# Nanobody mutations at the interface with a peptidase S24/S26 domain protein

## Target and starting design

The target is a peptidase S24/S26A/S26B/S26C domain-containing protein from Faecalibaculum rodentium. The site lies mostly on its β-strands and loops, with a helical stretch, and mixes hydrophobic, polar and charged side chains. The binder is a nanobody (VHH). All structures and effects on binding described here are computed, not measured.

Target sequence: MDEVRGEYYPMDSSIHADFCLRAQGDSMTGARIYDGDIIFIQSSPVVENGQIAAVAVDDEATLKYFYQYGDTVVLRPANAKYEEMTYSREDLDHLRILGRAVAFQSGL

Starting nanobody sequence: QVQLQESGGGLVQPGGSLRLSCSASGSGLSIEMMGWYRQALGKQRELVANITVGGTTNYIDSVKGRFTISRDNAKNMVYLQMNSLKPEDTAVYFCNAFGYGTGGDRTARTYWGQGTQVTVSS

Predicted complex (target, then binder):
């Protein structure tokens, strides 16, 4: 089960985040985001192509690369063992953009 | 289990005002963001405004300067003050919340109310 949790975390004042999510699983390891990492999210209804977005898919939050081409949205994992998800105009009610990832914290 | 309850919809003339309210209830609820979407007849649901627990707001361009979103974190309430209403604002308005559910399930999810009708007509 993917879990995400709001969490305040002190960071450089140049980083503006509204909430945090904790990554679960390995779908974004190609972006250097690993299981247990804390992802800082800035609330925004707009995400540019190639950014990592927090998106509710069928009302569950997930973290993916975001691309939009006209009426088509692609959510792409950063791990080749997972398939990307493509949504057309009729499918957009399945998606809600929560914001964009602006920083993450990894443990070593 | 999270339940959202909207109120405040109705029929108004152009230029009028309405204030929508939405309460969120549920055991163990941590809500990071609340907001309003609307769906006009024959159209897809669109964001109107949202607000985070920390007070960050987002609005679509067509409502900026006319609508004001606010929240009372202690009561898990969100409000949408709608001023200078226009016929194109006619829609069903849905409350939305993003956060964690009740019980043992801590998946971050969005939740929806049943909607309240706003009709702006002369």

Residues are numbered sequentially along each chain, without an antibody numbering scheme. Each step mutates the baseline, the best design so far, and is compared with it.

## Step 1: Thr107→Val/Arg109→Pro

The CDR3 pair Thr107→Val/Arg109→Pro is predicted to be severely damaging. In the starting design both residues rest against target Glu60, with which Arg109 forms a salt bridge. The variant cannot be placed reliably on the target. Loss of the charge pair and proline's restriction of the backbone are plausible causes, though the mutations are not separated. The baseline stands.

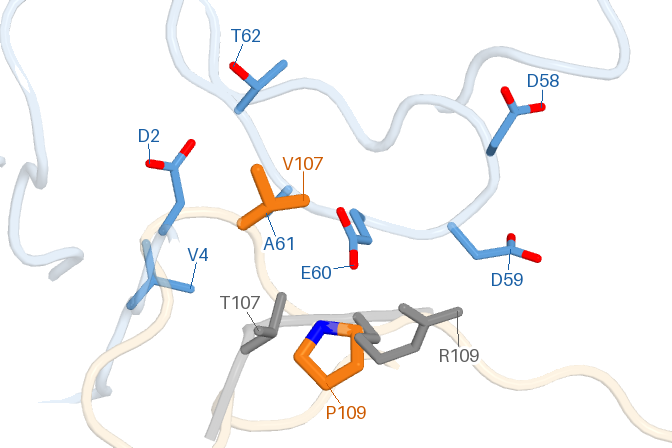
Thr107→Val/Arg109→Pro laid onto the earlier pose, with old side chains in gray, new ones in orange and target residues, including Asp59, Glu60 and Ala61, in blue. Each close-up shows one of several predicted models, with close polar atoms joined by dashes; the text follows the consensus of the predictions, so the two can differ.

## Step 2: Glu32→Leu

With Glu32→Leu in CDR1, computed binding goes up. Both side chains lie against target Phe19, but leucine probably suits the aromatic ring better than a carboxylate that prefers water. Nanobody framework residue Gln44 also gains contact with target Asp93. Leu32 enters the baseline.

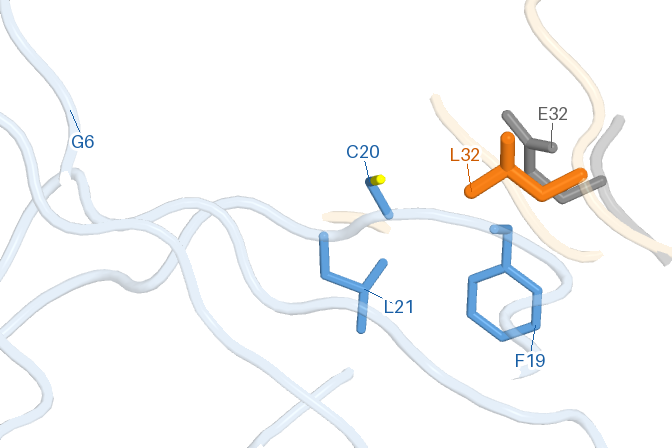
Glu32→Leu beside target Gly6, Phe19, Cys20 and Leu21.

## Step 3: Ala108→Leu

Ala108→Leu in CDR3 is predicted to diminish binding sharply. The alanine's backbone hydrogen-bonds to the backbone of target Ala61, whereas the variant has no dependable binding geometry. Such close pairing of main chains may leave too little room for leucine. Ala108 is retained.

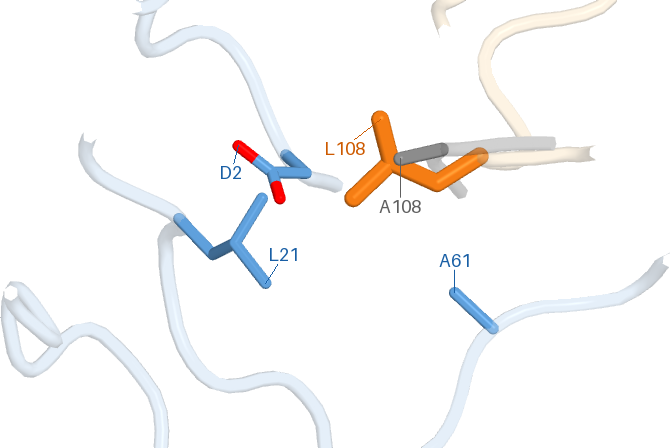
Ala108→Leu with target Asp2, Leu21 and Ala61.

## Step 4: Arg109→Ala

After Arg109→Ala in CDR3, computed binding goes down steeply. Alanine can reproduce neither the arginine's packing against target Glu60 nor its salt bridge, and the modelled complex becomes uncertain. This single mutation points to a need for the long, positive side chain beside an acidic part of the target. Arg109 stays.

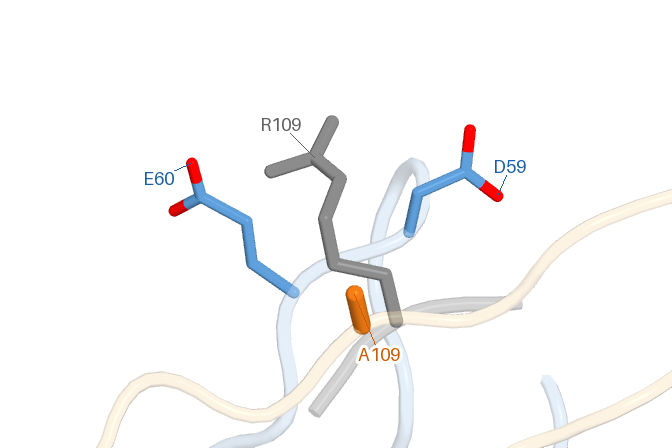
Arg109→Ala with target Asp59 and Glu60.

## Step 5: Phe98→Tyr/Arg106→Pro

Phe98→Tyr/Arg106→Pro, both in CDR3, is predicted to be highly damaging. In the baseline, Phe98 sits on a hydrophobic patch of target Phe19, Leu21, Ala61 and Leu98, and the Arg106 backbone hydrogen-bonds to target Gln24. No trustworthy arrangement emerges for the variant. Tyrosine may push a hydroxyl into nonpolar surroundings, proline may distort the loop, or both. Neither is kept.

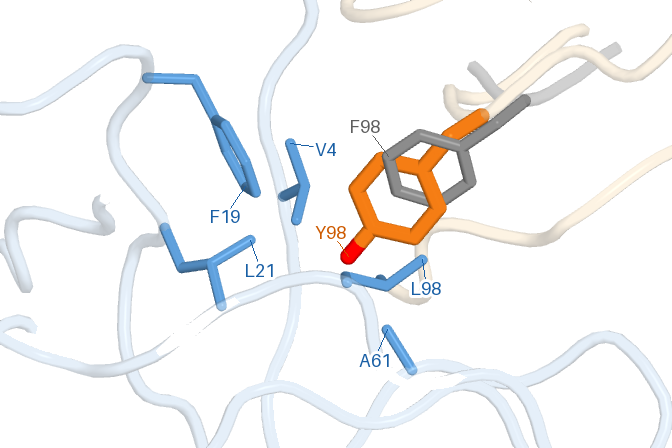
Phe98→Tyr among target Val4, Phe19, Leu21, Ala61 and Leu98.

## Step 6: Tyr100→His/Arg109→Lys

The CDR3 mutations Tyr100→His/Arg109→Lys bring a large fall in computed binding. Tyr100 hydrogen-bonds to the backbone of target Arg22, while histidine only grazes target Val4. Lys109 keeps the positive charge but loses the salt bridge, scarcely reaching target Asp59 and Glu60. Arginine's reach and broad guanidinium group may therefore matter, although the second mutation clouds that inference. The baseline is unchanged.

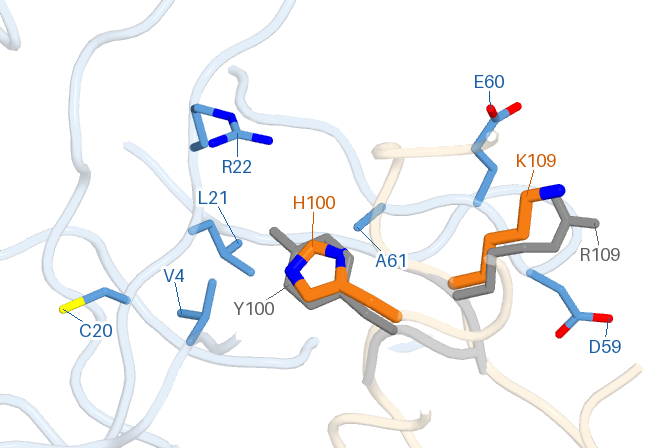
Tyr100→His/Arg109→Lys with target residues including Val4, Arg22, Asp59 and Glu60.

## Step 7: Tyr100→Phe/Arg106→Lys

Tyr100→Phe/Arg106→Lys in CDR3 is predicted to diminish binding greatly. The hydrogen bonds from Tyr100 to target Arg22 and from the Arg106 backbone to target Gln24 disappear, and neither replacement keeps a consistent contact. Nanobody Thr107 also loses its bond to Gln24. Even conservative mutations can apparently unseat this loop, and the pair is dropped.

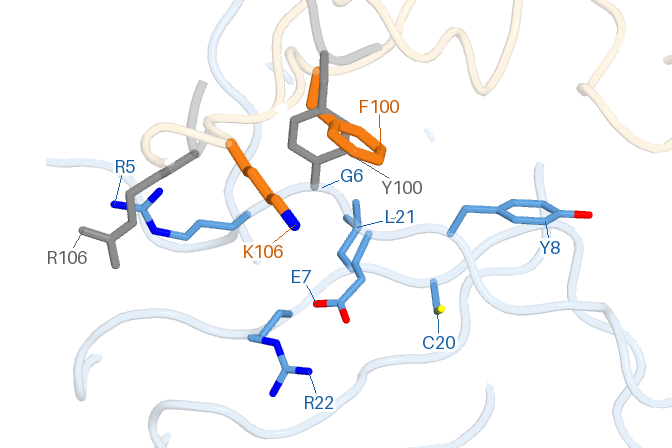
Tyr100→Phe/Arg106→Lys near target Arg5 to Tyr8 and Cys20 to Arg22.

## Step 8: Arg106→Ile/Thr110→Leu

Arg106→Ile/Thr110→Leu in CDR3 is predicted to boost binding. Ile106 preserves the backbone hydrogen bond to target Gln24 and adds packing against it. Leu110 gives up threonine's side-chain bond to target Asp59, but keeps the backbone pairing and packing there and extends to target Ala56 and Arg96. Elsewhere, nanobody Arg109 now lies against Asp59, and target Arg96 gains a backbone hydrogen bond with framework Arg45 while losing contact with framework Trp112.

Broader nonpolar packing probably outweighs the lost contacts, though neither mutation can be credited alone. Both join the baseline.

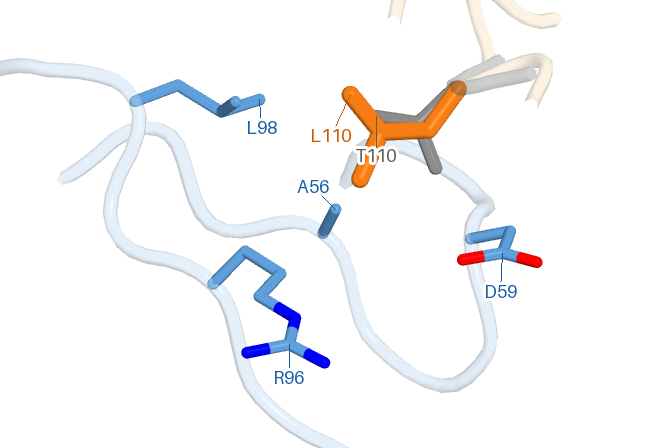
Thr110→Leu with target Ala56, Asp59, Arg96 and Leu98.

## Step 9: Leu32→Phe/Arg109→Ser

Combining CDR1 and CDR3 mutations in Leu32→Phe/Arg109→Ser sends computed binding far down. In the baseline, Leu32 meets target Phe19 and Arg109 lies across target Asp59 and Glu60. The variant's position on the target is unresolved. Losing the Glu60 salt bridge could be enough, given step 4, so little is learned about Phe32. Both mutations are discarded.

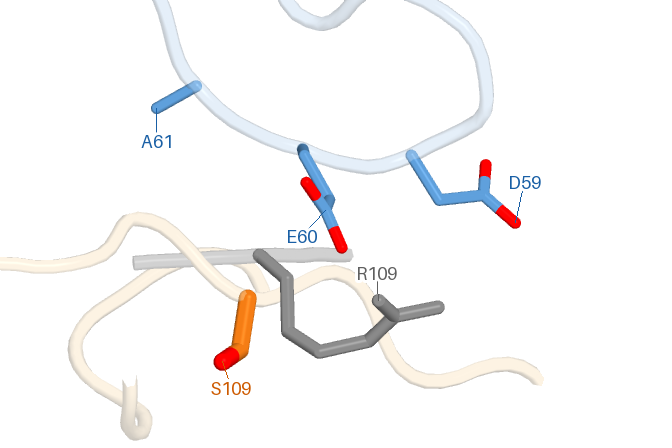
Arg109→Ser laid onto the earlier pose, with target Asp59, Glu60 and Ala61.

## Step 10: Phe98→Leu/Thr107→Gln

The CDR3 pair Phe98→Leu/Thr107→Gln is predicted to be advantageous. The nanobody's new Leu98 still contacts target Phe19 and Leu98, but no longer Leu21 or Ala61. Gln107 retains threonine's hydrogen bond to target Gln24, lies against target Arg22 and Gln24, and pairs backbones with Arg22. Nanobody Leu32 reaches target Leu21, Thr52 reaches target Phe19, and Thr102 gains a backbone hydrogen bond to Gln24.

In this model, nanobody Ile106 leaves Gln24 to sit among target Leu21, Ala23, Ala61, Thr62 and Leu63. The smaller residue at 98 may free room for it while glutamine secures the neighbouring strand, but their contributions are not isolated. Both are carried forward.

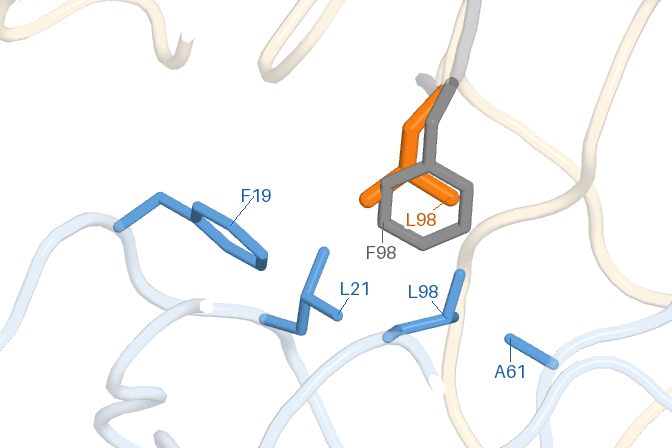
Nanobody Phe98→Leu with target Phe19, Leu21, Ala61 and Leu98.

## Step 11: Asp105→Leu

With Asp105→Leu in CDR3, computed binding goes down. The baseline aspartate engages the target extensively: it forms a salt bridge with Lys64, hydrogen-bonds to Ser27 and the Leu63 backbone, rests on Thr62, and pairs backbones with Gln24 and Ala61. Leucine holds no lasting contact, presumably because this polar site calls for a carboxylate. The contacts gained in step 10 by nanobody Leu32, Thr52 and Thr102 also vanish, and a new bond from Gln107 to the target Ala61 backbone does not compensate. Asp105 remains.

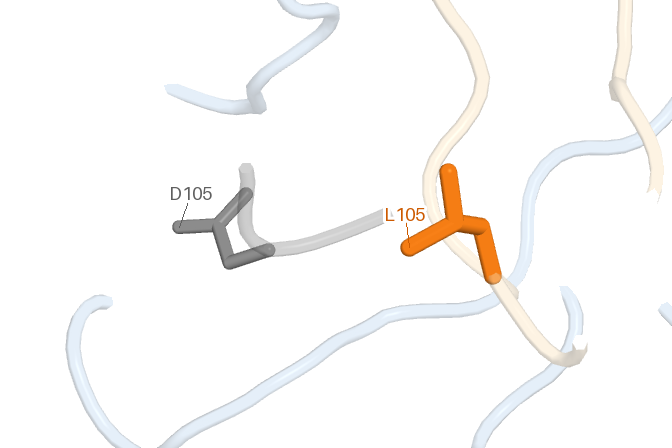
Asp105→Leu, with the old binder laid onto the new pose and no target residue close enough to draw.

## Step 12: Ile106→Val/Gln107→Ile

Ile106→Val/Gln107→Ile in CDR3 is predicted to be damaging. The nanobody shifts on the target. Val106 touches target Gln24 in place of the largely hydrophobic cluster around target Leu21, and Ile107 lies against target Glu60 without glutamine's bonds to Arg22 and Gln24. A shorter anchor and the loss of a polar amide could each contribute. The baseline is kept.

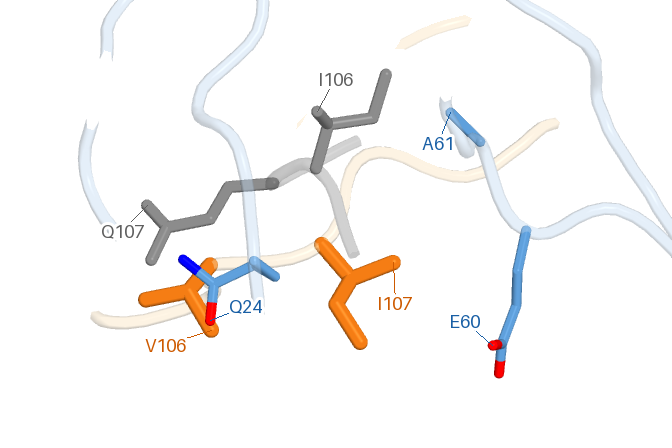
Ile106→Val/Gln107→Ile with target Gln24, Glu60 and Ala61, the old binder laid onto the new pose.

## Step 13: Thr56→Lys/Leu98→Ile

Thr56→Lys/Leu98→Ile, in CDR2 and CDR3 respectively, is predicted to diminish binding. Lys56 trades threonine's hydrogen bond to target Asp18 for a salt bridge and also bonds to the target Ser43 backbone. However, Ile98 keeps only target Leu98 and loses target Phe19. Nanobody Thr52 also leaves Phe19 as Met33 meets it, and Arg45 loses its bond to target Arg96. A poorer fit of β-branched isoleucine may outweigh the new charge pair, although lysine is not tested alone. Neither is adopted.

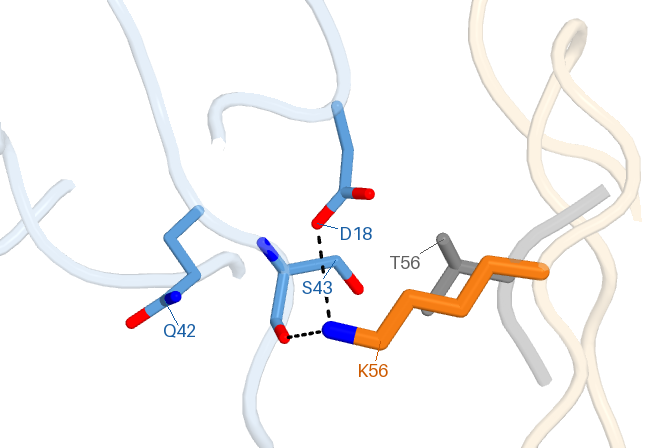
Thr56→Lys with target Asp18, Gln42 and Ser43.

## Step 14: Thr102→Gln/Leu110→Asn

For Thr102→Gln/Leu110→Asn in CDR3, computed binding goes down markedly. Gln102 loses the backbone bond to target Gln24. Asn110 keeps target Ala56 and Asp59 and adds a bond to the target Asp58 backbone, but gives up leucine's packing against target Arg96 and Leu98. Backbone bonds from nanobody Gly103 and Ile106 to target Glu60 and Ala61 are lost too. Reduced packing and a loosened loop probably outweigh new framework bonds to the target helix. The baseline holds.

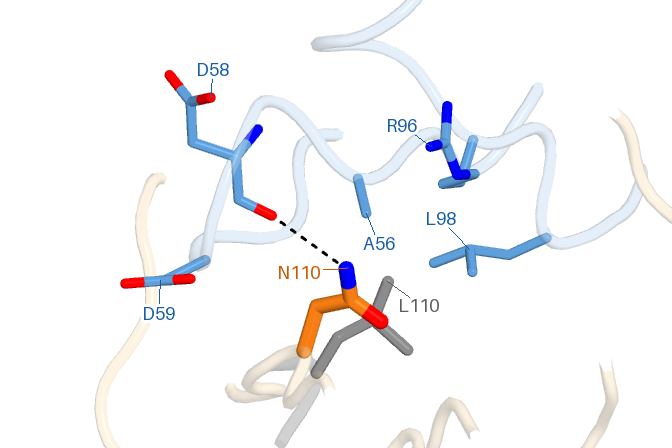
Leu110→Asn with target Ala56, Asp58, Asp59, Arg96 and Leu98.

## Step 15: Asp105→Ser

Asp105→Ser in CDR3 is predicted to be damaging. Serine keeps none of the aspartate's network around target Ser27, Leu63 and Lys64. Nanobody Tyr100 bonds to the target Arg22 backbone again, but Leu32, Thr52 and Thr102 lose their step 10 gains. A small polar group seems unable to replace the carboxylate, and the mutation is set aside.

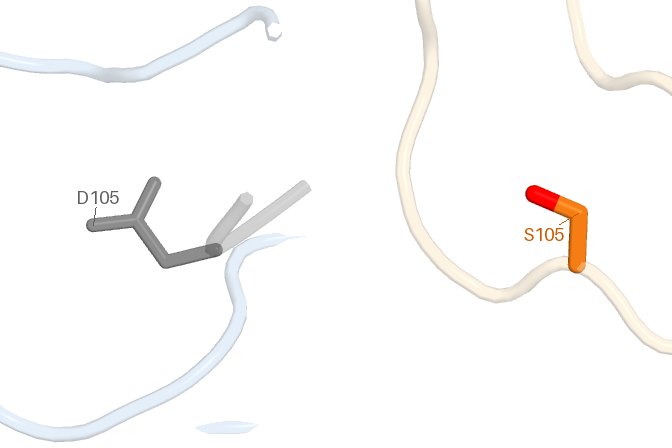
Asp105→Ser, with the old binder laid onto the new pose and no target residue near enough to show.

## Step 16: Asp105→Ser/Gln107→Thr

With Asp105→Ser/Gln107→Thr, which restores the starting residue at 107, computed binding goes down. Ser105 again lacks a stable contact. Thr107 hydrogen-bonds to target Gln24 and touches target Glu60, but lacks glutamine's pairing with target Arg22. The reversion does not appear to rescue the loss of aspartate, and the baseline stays.

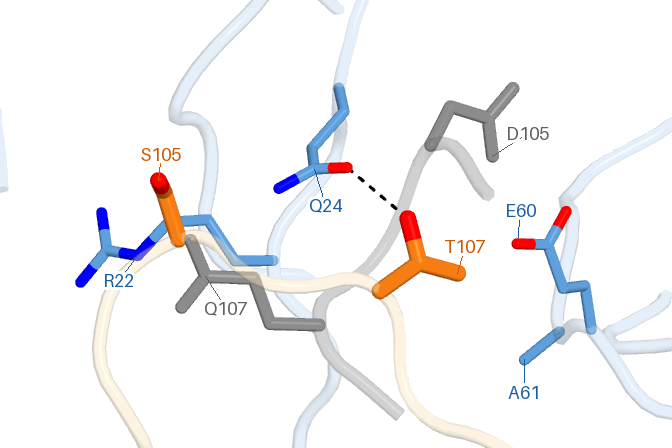
Asp105→Ser/Gln107→Thr with target Arg22, Gln24, Glu60 and Ala61, the old binder laid onto the new pose.

## Step 17: Asn58→Lys

Asn58→Lys in CDR2 is predicted to be tolerated, leaving computed binding about the same. Asparagine hydrogen-bonds to target Ser43 and rests on target Pro45, whereas lysine only brushes Ser43. Nanobody Ile106 gains contact with target Arg22, and Thr52 loses target Phe19. The asparagine's contacts seem either minor or readily offset. With no clear gain, the baseline keeps Asn58.

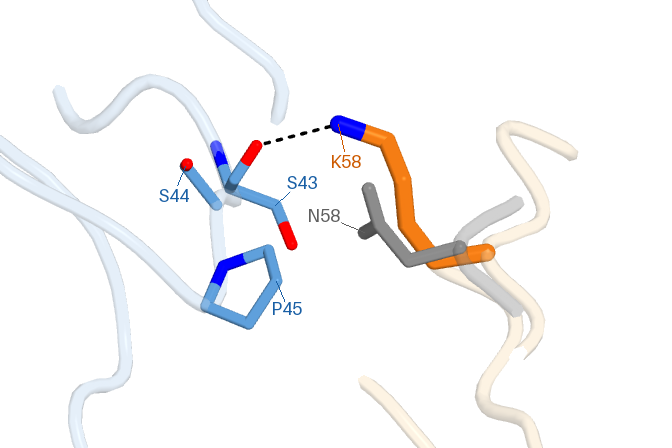
Asn58→Lys with target Ser43, Ser44 and Pro45.

## Step 18: Asp105→Gly/Ile106→Val

Asp105→Gly/Ile106→Val in CDR3 is predicted to diminish binding. Gly105 has no persistent contact in place of the network around target Lys64, and Val106 leaves the hydrophobic cluster to skim target Gln24. Nanobody Leu32, Thr52 and Thr102 again lose their step 10 gains. Trimming these adjacent side chains probably releases this stretch of the loop, and neither mutation is kept.

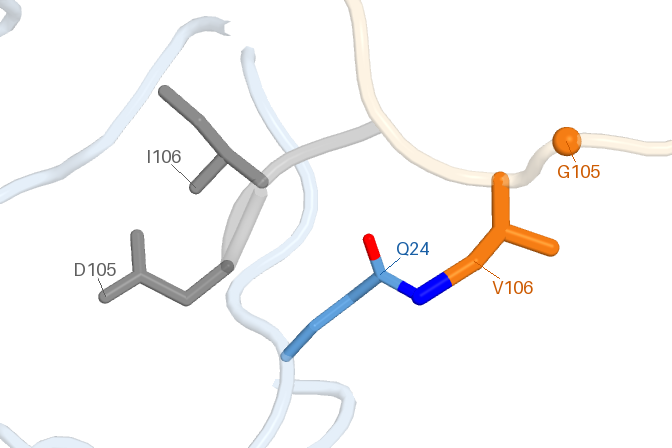
Asp105→Gly/Ile106→Val with target Gln24, the old binder laid onto the new pose.

## Final design: Glu32→Leu/Phe98→Leu/Arg106→Ile/Thr107→Gln/Thr110→Leu

The best design is the baseline reached in step 10, which also carries the mutations of steps 2 and 8. Its computed binding is far above that of the starting nanobody, and its interface is predicted with confidence.

Final sequence: QVQLQESGGGLVQPGGSLRLSCSASGSGLSILMMGWYRQALGKQRELVANITVGGTTNYIDSVKGRFTISRDNAKNMVYLQMNSLKPEDTAVYFCNALGYGTGGDIQARLYWGQGTQVTVSS

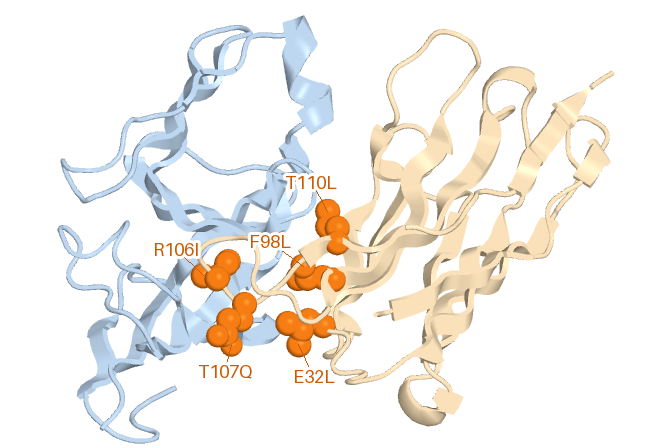
The whole final complex, with the target in pale blue, the nanobody in pale orange and side chains that differ from the start as orange spheres.

## What this target wants from a binder

The predictions favor an interface carried by CDR3, whose backbone pairs with target Arg22, Gln24, Asp59 and Ala61. Single mutations give the clearest evidence on its side chains: arginine at 109 facing target Asp59 and Glu60, aspartate at 105 facing target Ser27 and Lys64, and a small residue, alanine, at 108. In CDR1, leucine is preferred to glutamate at 32, against target Phe19.

Paired mutations suggest, less directly, aliphatic residues on the target's nonpolar surfaces: leucine at 98 against target Phe19 and Leu98, isoleucine at 106 in the cluster around target Leu21, and leucine at 110 against target Ala56, Arg96 and Leu98. They also favor glutamine at 107, beside target Arg22 and Gln24. CDR2 position 58 appears more permissive, at least toward lysine.

The predictions argue against removing the charge at 105 or 109 and against adding bulk at 108. Pairs that put proline in CDR3, replace Tyr100 or place asparagine at 110 also fare poorly. Neither a conservative swap nor an added salt bridge assures better computed binding when existing packing and backbone bonds are lost along with it.